Designing a minibinder against CheW

The starting design is an 80-residue minibinder that lays its second and third helices, with nearby loops, across a mostly beta-strand surface of the chemotaxis protein CheW from Clostridia.

Target sequence: MDTMQLVIFRLDDQEYGVNIFNVNEIVPYALPTKIPNLPVYIEGVLNLRGSVIPVINLRKKFNLEDSAVNDRTRIIVSNNEGKTAGFVVDEASEVLTIDKDSIEQVSDVVSNISRRYIEGIGKKEGGEMFILLNIKELYSE

Starting binder sequence: GMTRKERMREVLEIALEFLEEYADEGNELPKLLAKELKKILENPDSTEEEFKNFLEVLYYVRPYGNEEAKEMLKEVLEEQ

Predicted complex (target, then binder):
Amino acid sequence: MDTMQLVIFRLDDQEYGVNIFNVNEIVPYALPTKIPNLPVYIEGVLNLRGSVIPVINLRKKFNLEDSAVNDRTRIIVSNNEGKTAGFVVDEASEVLTIDKDSIEQVSDVVSNISRRYIEGIGKKEGGEMFILLNIKELYSE
Amino acid sequence: GMTRKERMREVLEIALEFLEEYADEGNELPKLLAKELKKILENPDSTEEEFKNFLEVLYYVRPYGNEEAKEMLKEVLEEQ
Repeated sequence: MDTMQLVIFRLDDQEYGVNIFNVNEIVPYALPTKIPNLPVYIEGVLNLRGSVIPVINLRKKFNLEDSAVNDRTRIIVSNNEGKTAGFVVDEASEVLTIDKDSIEQVSDVVSNISRRYIEGIGKKEGGEMFILLNIKELYSE
Repeated sequence: GMTRKERMREVLEIALEFLEEYADEGNELPKLLAKELKKILENPDSTEEEFKNFLEVLYYVRPYGNEEAKEMLKEVLEEQ
């Protein structure tokens, strides 16, 4: 009844979801132009059809090991409160429709990323779980 | 006549065609949307509310320059 659509993406063996409301487009990885004196998790900037946006390495933001770029690497172009940024992910695999009430909030999520980024835990029809991300925290810091 | 759910289905089927033919080479999101929409339309248990939520995504959130679909979505949503 109360459903939402999520873009599902992967870092290593873990799937994550973001509300499709916050996703403008999904594009293949392109090498960002480096800018001096930015936080280490900002890889640089890209020019996307005349708009210059920061490109954020989510692995670094989540304190995960970095990984080599390959043919599956994507940039999720996101928006949050008027700010546009690109997030580098290992793969962007699907749009998923899920019942809002099926998202579980847990106080001690078993995960290798900080709880600040976690809105909740969802489960796909096959039983595979994903982490629903708190998009506002991705833009913080 | 057609029920409201049947009208929503008809609009979503047309929107699916436009998503599948979307030609912005860099943006893969329409393809992923089309794949999920096809699953929703093929599932006999899909509800009118699921159809409505998908229509709202296609009209308000990600209207990929598809003017025919936008106009049809607007008409269905305004029938409230």

The binder's N27 and E28 hydrogen-bond to the backbone of target I26. Along helix 2, L29, L32 and L33 supply hydrophobic contacts, while E36 and I40 reach target T97. From helix 3, N53 meets target T3, and F54 and V57 rest against target Q5.

All structures and effects described here come from computation, not from experiment. Each round mutates the parent sequence, meaning the best design so far. Residues belong to the binder unless marked as the target's.

Round 1. What is the expected affinity change for the L29F variant? Prediction: A decrease. L29 sits against target E25 and I26. Phenylalanine keeps both and also reaches target V7, I20, V23 and N24, but L32 loses its contact with target S93. The larger ring may gain its new neighbours by nudging helix 2 out of place. Leucine stays.

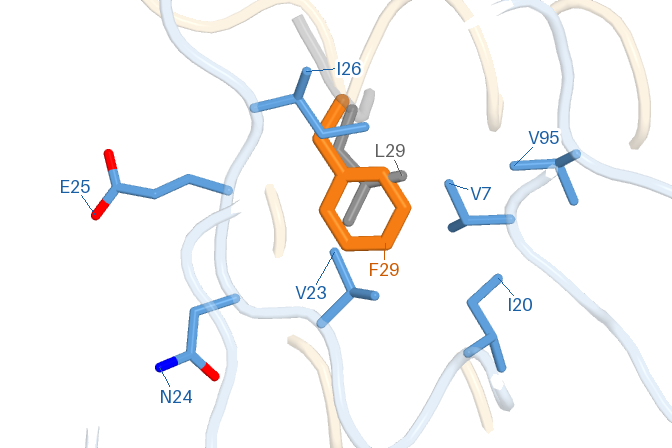
L29F beside target V7, I20 and V23 to I26, with the old side chain gray, the new one orange and target residues blue. Throughout, dashed lines are the polar contacts of just the one model drawn; some don't hold up in repeat predictions, and the text doesn't count them.

Round 2. Is the E36Q variant worth synthesizing if the goal is tighter binding? Prediction: Probably not; binding looks unchanged. Glutamine still touches target V95 and hydrogen-bonds to target T97, but gives up target L96 and the bond to the T97 backbone. I40 also parts from that threonine. Neither the charge nor these extra contacts seems essential, and the parent keeps E36.

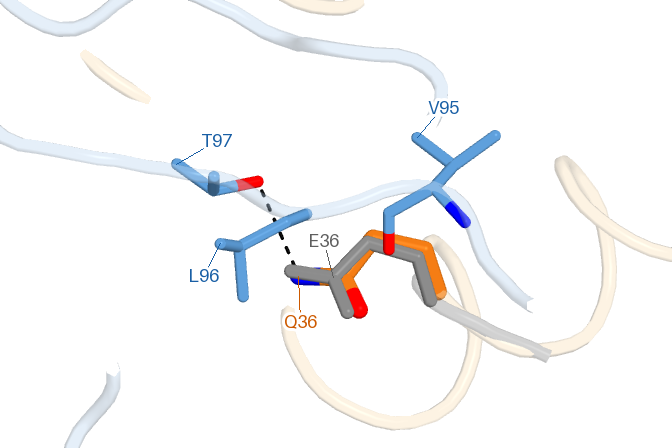
E36Q next to target V95, L96 and T97.

Round 3. Does L32Y tend to improve or spoil binding to the target? Prediction: It tends to spoil it badly. L32 lies against target S93 and E94, whereas the tyrosine variant cannot be placed reliably on the target. A long, rigid ring may not fit where the helix passes over this strand. The mutation is dropped.

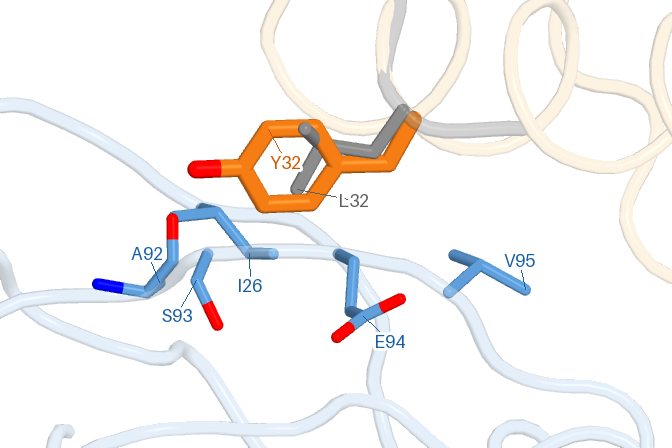
L32Y laid onto the parent's pose, near target I26 and A92 to V95.

Round 4. In terms of binding, is F54Y an improvement or a regression over the parent sequence? Prediction: A regression. Both rings rest on target Q5, so the contacts do not explain the difference. One possibility is that the added hydroxyl loses access to water without finding a partner on the target. F54 remains.

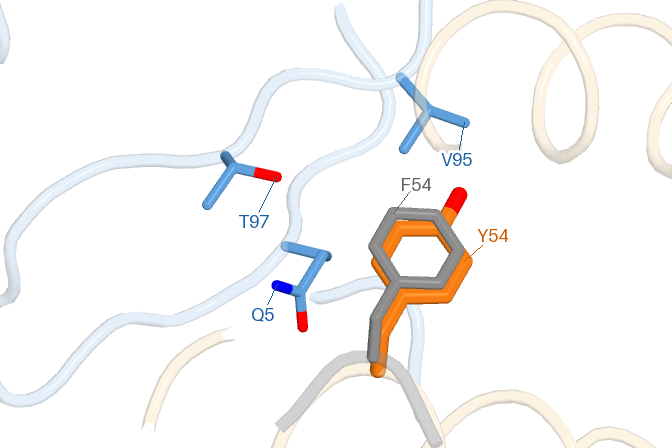
F54Y with target Q5, V95 and T97.

Round 5. Would the N53D variant bind more weakly than the parent sequence, or more strongly? Prediction: More strongly, most likely. Asparagine hydrogen-bonds to both the backbone and the side chain of target T3. Aspartate preserves those bonds and also nestles against the threonine. A charged carboxylate can be a stronger hydrogen-bond acceptor than an amide of the same shape, which may account for the gain. N53D joins the parent sequence.

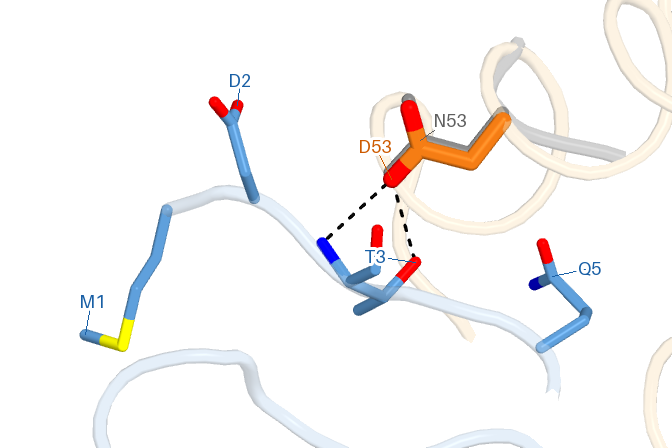
N53D beside target M1, D2, T3 and Q5.

Round 6. What do E28D, L29I and I40F together do to affinity? Prediction: They reduce it sharply. In the parent, E28 forms a salt bridge with target R74, L29 meets target E25 and I26, and I40 meets target T97. The variant has no dependable binding arrangement. A shorter acid, a beta-branched side chain and a bulky ring could each unsettle helix 2, but their effects cannot be separated. None is kept.

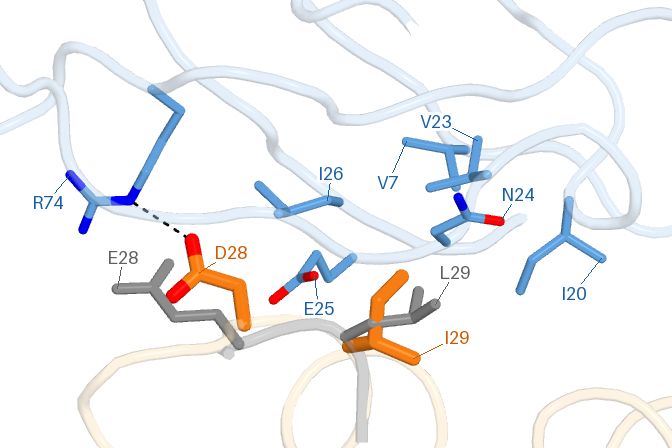
L29I and E28D among target V7, I20, V23 to I26 and R74.

Round 7. What affinity change is expected for G26M? Prediction: An increase. The loop glycine only grazes target I26, V27 and P28, and methionine does much the same, so the contacts leave the gain unexplained. A side chain might restrain the flexible loop or loosely cover this nonpolar patch. G26M is carried forward alongside N53D.

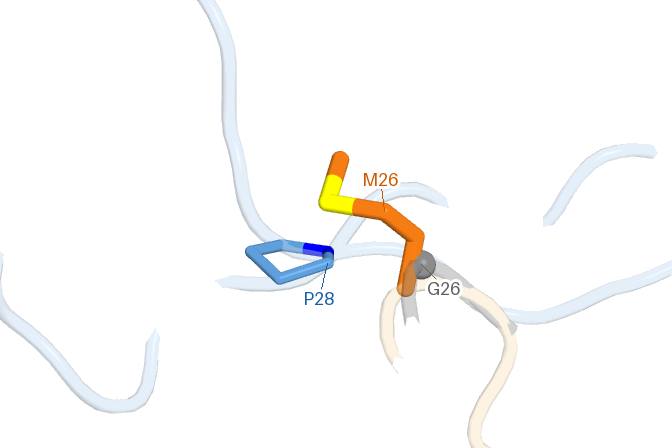
G26M near target P28.

Round 8. Is E50L worth making for tighter binding? Prediction: No, it probably binds worse. E50, on helix 3, hardly reaches target T3. Leucine makes firmer contact there, while I40 loses target T97. That same loss comes without a clear penalty in round 2, so the cause is uncertain. The parent retains E50.

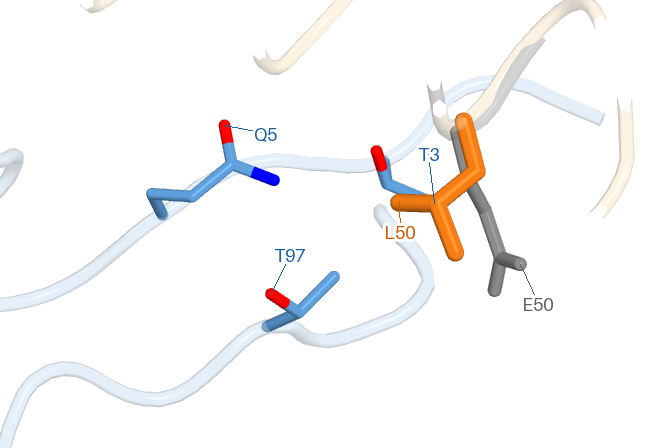
E50L with target T3, Q5 and T97.

Round 9. Does combining E28I, F54L and V57S tend to improve binding or spoil it? Prediction: It tends to spoil it. I28 keeps the backbone bond to target I26 and leans on that residue, giving up the salt bridge to target R74. L54 still touches target Q5. S57 trades valine's packing against target Q5, I20 and F21 for a hydrogen bond to the glutamine. Elsewhere, M26 gains target P28 and I40 loses target T97. Lost hydrophobic cover at position 57 is a plausible cause, though no mutation is isolated. The set is discarded.

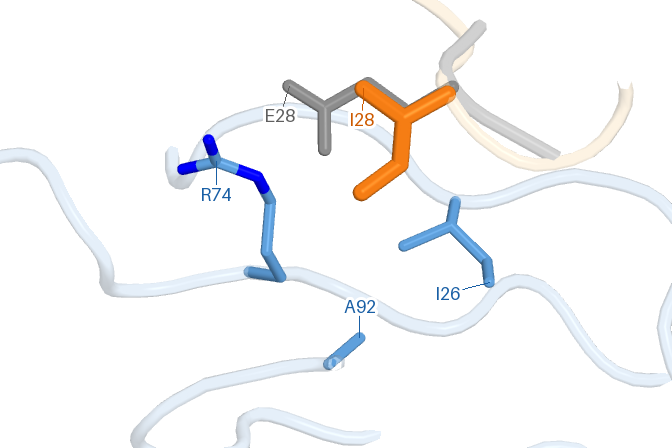
E28I beside target I26, R74 and A92.

Round 10. For binding, is the variant with E28R, L29M and V61L an improvement or a regression? Prediction: A large regression. R28 holds the backbone bond to target I26 but puts a positive charge beside target R74, where the parent has a salt bridge. M29 shifts from target E25 and I26 to target V7, I20 and V23, and L32 loses target S93. L61 settles against target I20, which valine only brushes. Charge repulsion and a displaced helix may both contribute. The parent stands.

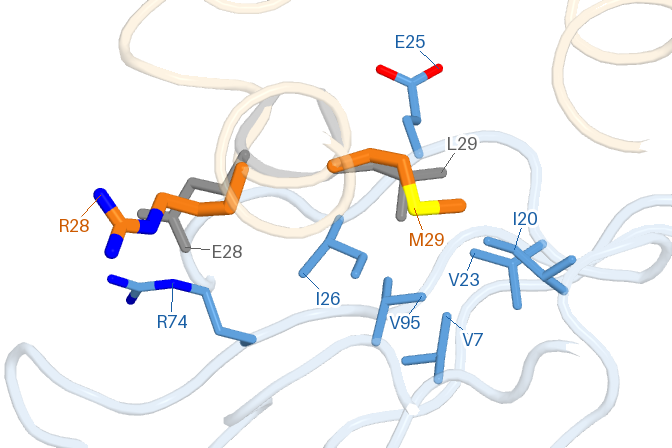
L29M and E28R among target V7, I20, V23, E25, I26 and R74.

Round 11. Would L33F make binding weaker or stronger than in the parent sequence? Prediction: Weaker, most likely. Phenylalanine covers target I20 and V95 just as leucine does, and L29 picks up target V23. However, D53 loses its bond to the backbone of target T3, and V57 leaves target Q5. Extra bulk on helix 2 seems to loosen the seating of helix 3, and L33 stays.

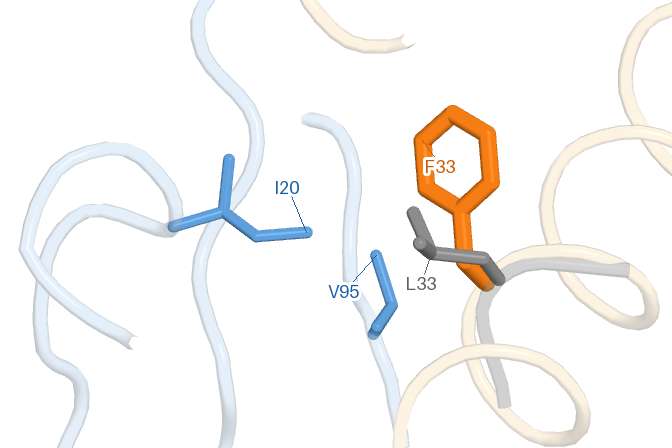
L33F against target I20 and V95.

Round 12. What does the combination of I40L, D53H and Y64Q do to affinity? Prediction: It reduces it greatly. L40 lacks isoleucine's steady contact with target T97, and position 64 has no lasting target contact before or after. H53 keeps the hydrogen bonds to target T3, lies against target D2 and T3, and removes a like-charge pairing with that aspartate. These contacts do not account for so large a loss, and no single mutation can be blamed. All are dropped.

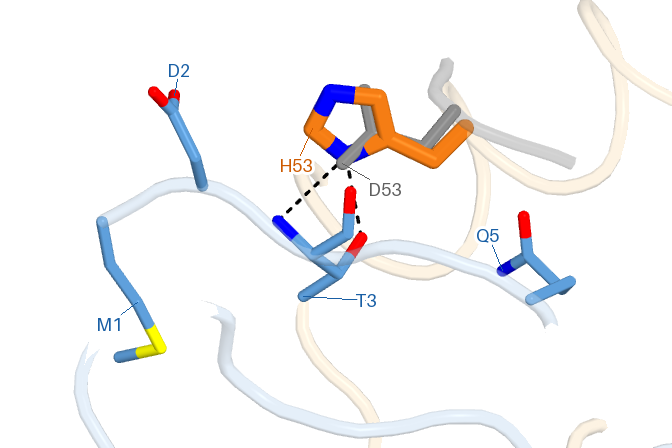
D53H beside target M1, D2, T3 and Q5.

Round 13. What change in affinity should we expect from E50Y? Prediction: None to speak of. Where glutamate only skims target T3, tyrosine lies against target T3 and T97 and hydrogen-bonds to target D99. E49 also gains contact with target M1. These additions may merely offset the cost of replacing glutamate, which would fit leucine's poorer showing here. E50 is kept.

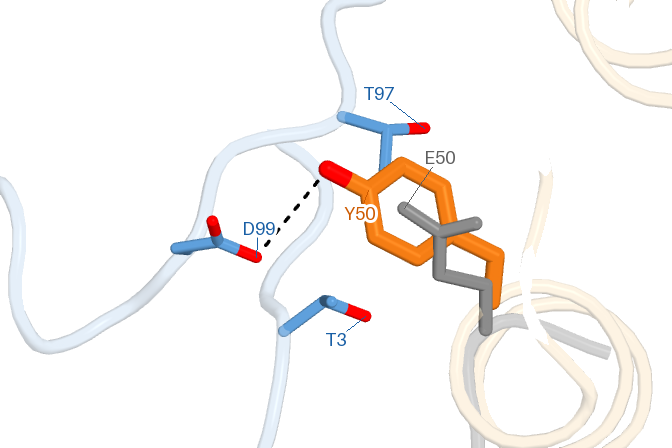
E50Y with target T3, T97 and D99.

Round 14. Is L29F worth synthesizing for tighter binding now that the parent carries G26M and N53D? Prediction: No, it probably binds far worse. The ring again adds target V7, I20, V23 and N24 to leucine's contacts, and L32 again loses target S93. This time L33 also loses target I20, suggesting that phenylalanine competes with its own neighbours for space. L29 remains.

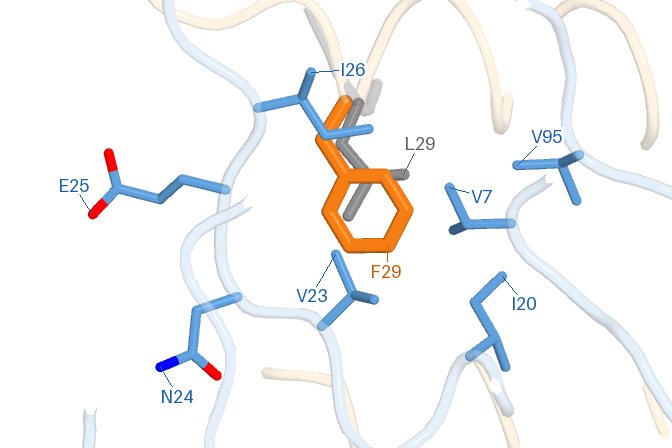
L29F in the later parent, among target V7, I20, V23 to I26 and V95.

Round 15. Do E28R, L32I and L33A together tend to improve or spoil binding? Prediction: They tend to spoil it severely. No trustworthy placement emerges, so only the parent's contacts offer clues. Arginine would face target R74, isoleucine would change the shape presented to target S93 and E94, and alanine would probably leave target I20 and V95 less covered. Any of these could matter, and none is adopted.

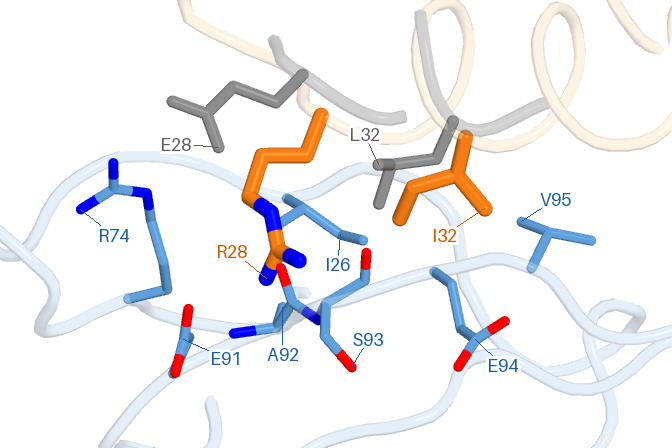
L32I and E28R laid onto the parent's pose, near target I26, R74 and E91 to V95.

Round 16. In binding terms, is the variant with E28I, L55A and R62P an improvement or a regression? Prediction: An improvement. I28 exchanges the salt bridge with target R74 for nonpolar contact with target I26, preserving the backbone bond. Position 55 has no steady target contact in either form, and proline at 62, like arginine, only brushes target N24. Meanwhile, M26 gains target P28 and V61 gains target I20. Better hydrophobic packing or a stiffer loop may help, but the credit belongs to the set, especially since E28I also appears in the losing set of round 9. All three enter the parent sequence.

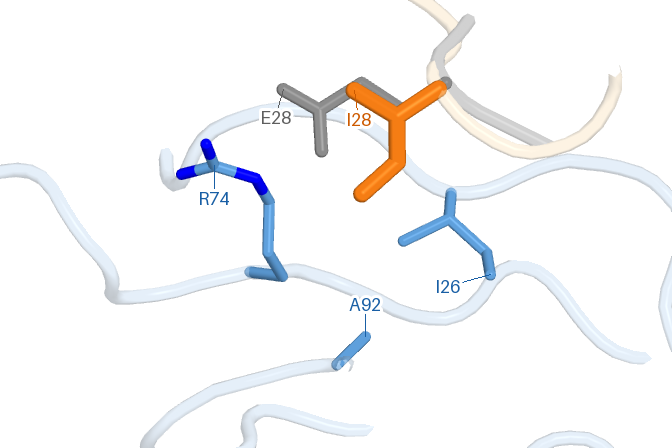
E28I with target I26, R74 and A92.

Round 17. Would the V61H variant bind more weakly or more strongly than the parent sequence? Prediction: Probably neither; the two are roughly equal. Valine rests on target I20 and F21. Histidine instead hydrogen-bonds to the backbone of target I20 and V23 and touches target N24, while D53 gains packing against target T3. Polar contacts appear to make up for the hydrophobic ones lost. V61 stays.

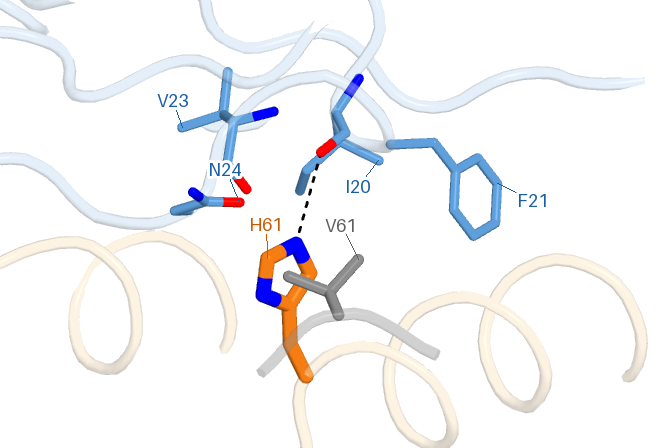
V61H near target I20, F21, V23 and N24.

The best design overall is the one from round 16, carrying G26M, E28I, N53D, L55A and R62P. It is predicted to bind far better than the starting design, and its interface is modelled with confidence.

Final binder sequence: GMTRKERMREVLEIALEFLEEYADEMNILPKLLAKELKKILENPDSTEEEFKDFAEVLYYVPPYGNEEAKEMLKEVLEEQ

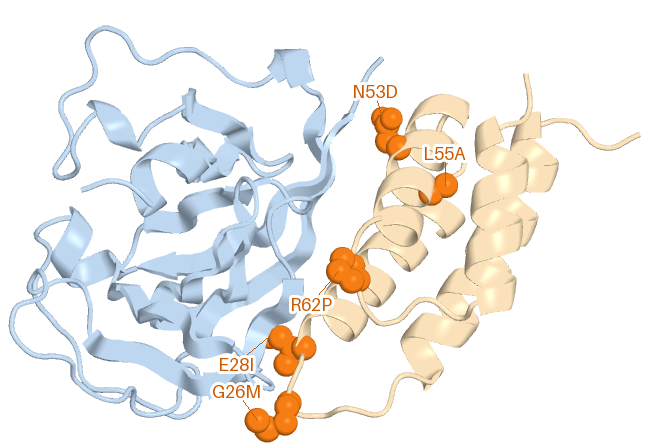
The whole final complex, with the target pale blue, the binder pale orange and side chains that differ from the start as orange spheres.

What does this target want from a binder? Along helix 2, the predictions favor leucines: L29 against target E25 and I26, L32 against target S93 and E94, and L33 against target I20 and V95. At one end of this row, N27 and residue 28 hydrogen-bond to the backbone of target I26, and methionine is preferred to glycine at 26. The salt bridge to target R74 is dispensable, at least when I28 comes with A55 and P62. At the other end, position 36 can bond to target T97 through either glutamate or glutamine, with I40 alongside.

On helix 3, the predictions favor aspartate at 53 to accept hydrogen bonds from target T3, and phenylalanine over tyrosine at 54 against target Q5. V57, Y60 and V61 together cover the hydrophobic patch at target I20 and F21, though position 61 also tolerates histidine.

The predictions argue against aromatic rings at 29, 32 and 33 and against leucine at 50. Arginine at 28 and serine at 57 also look risky, although both appear only in combinations. Above all, they favor side chains that fit without disturbing their neighbours, since extra contacts at one position often come with losses at another.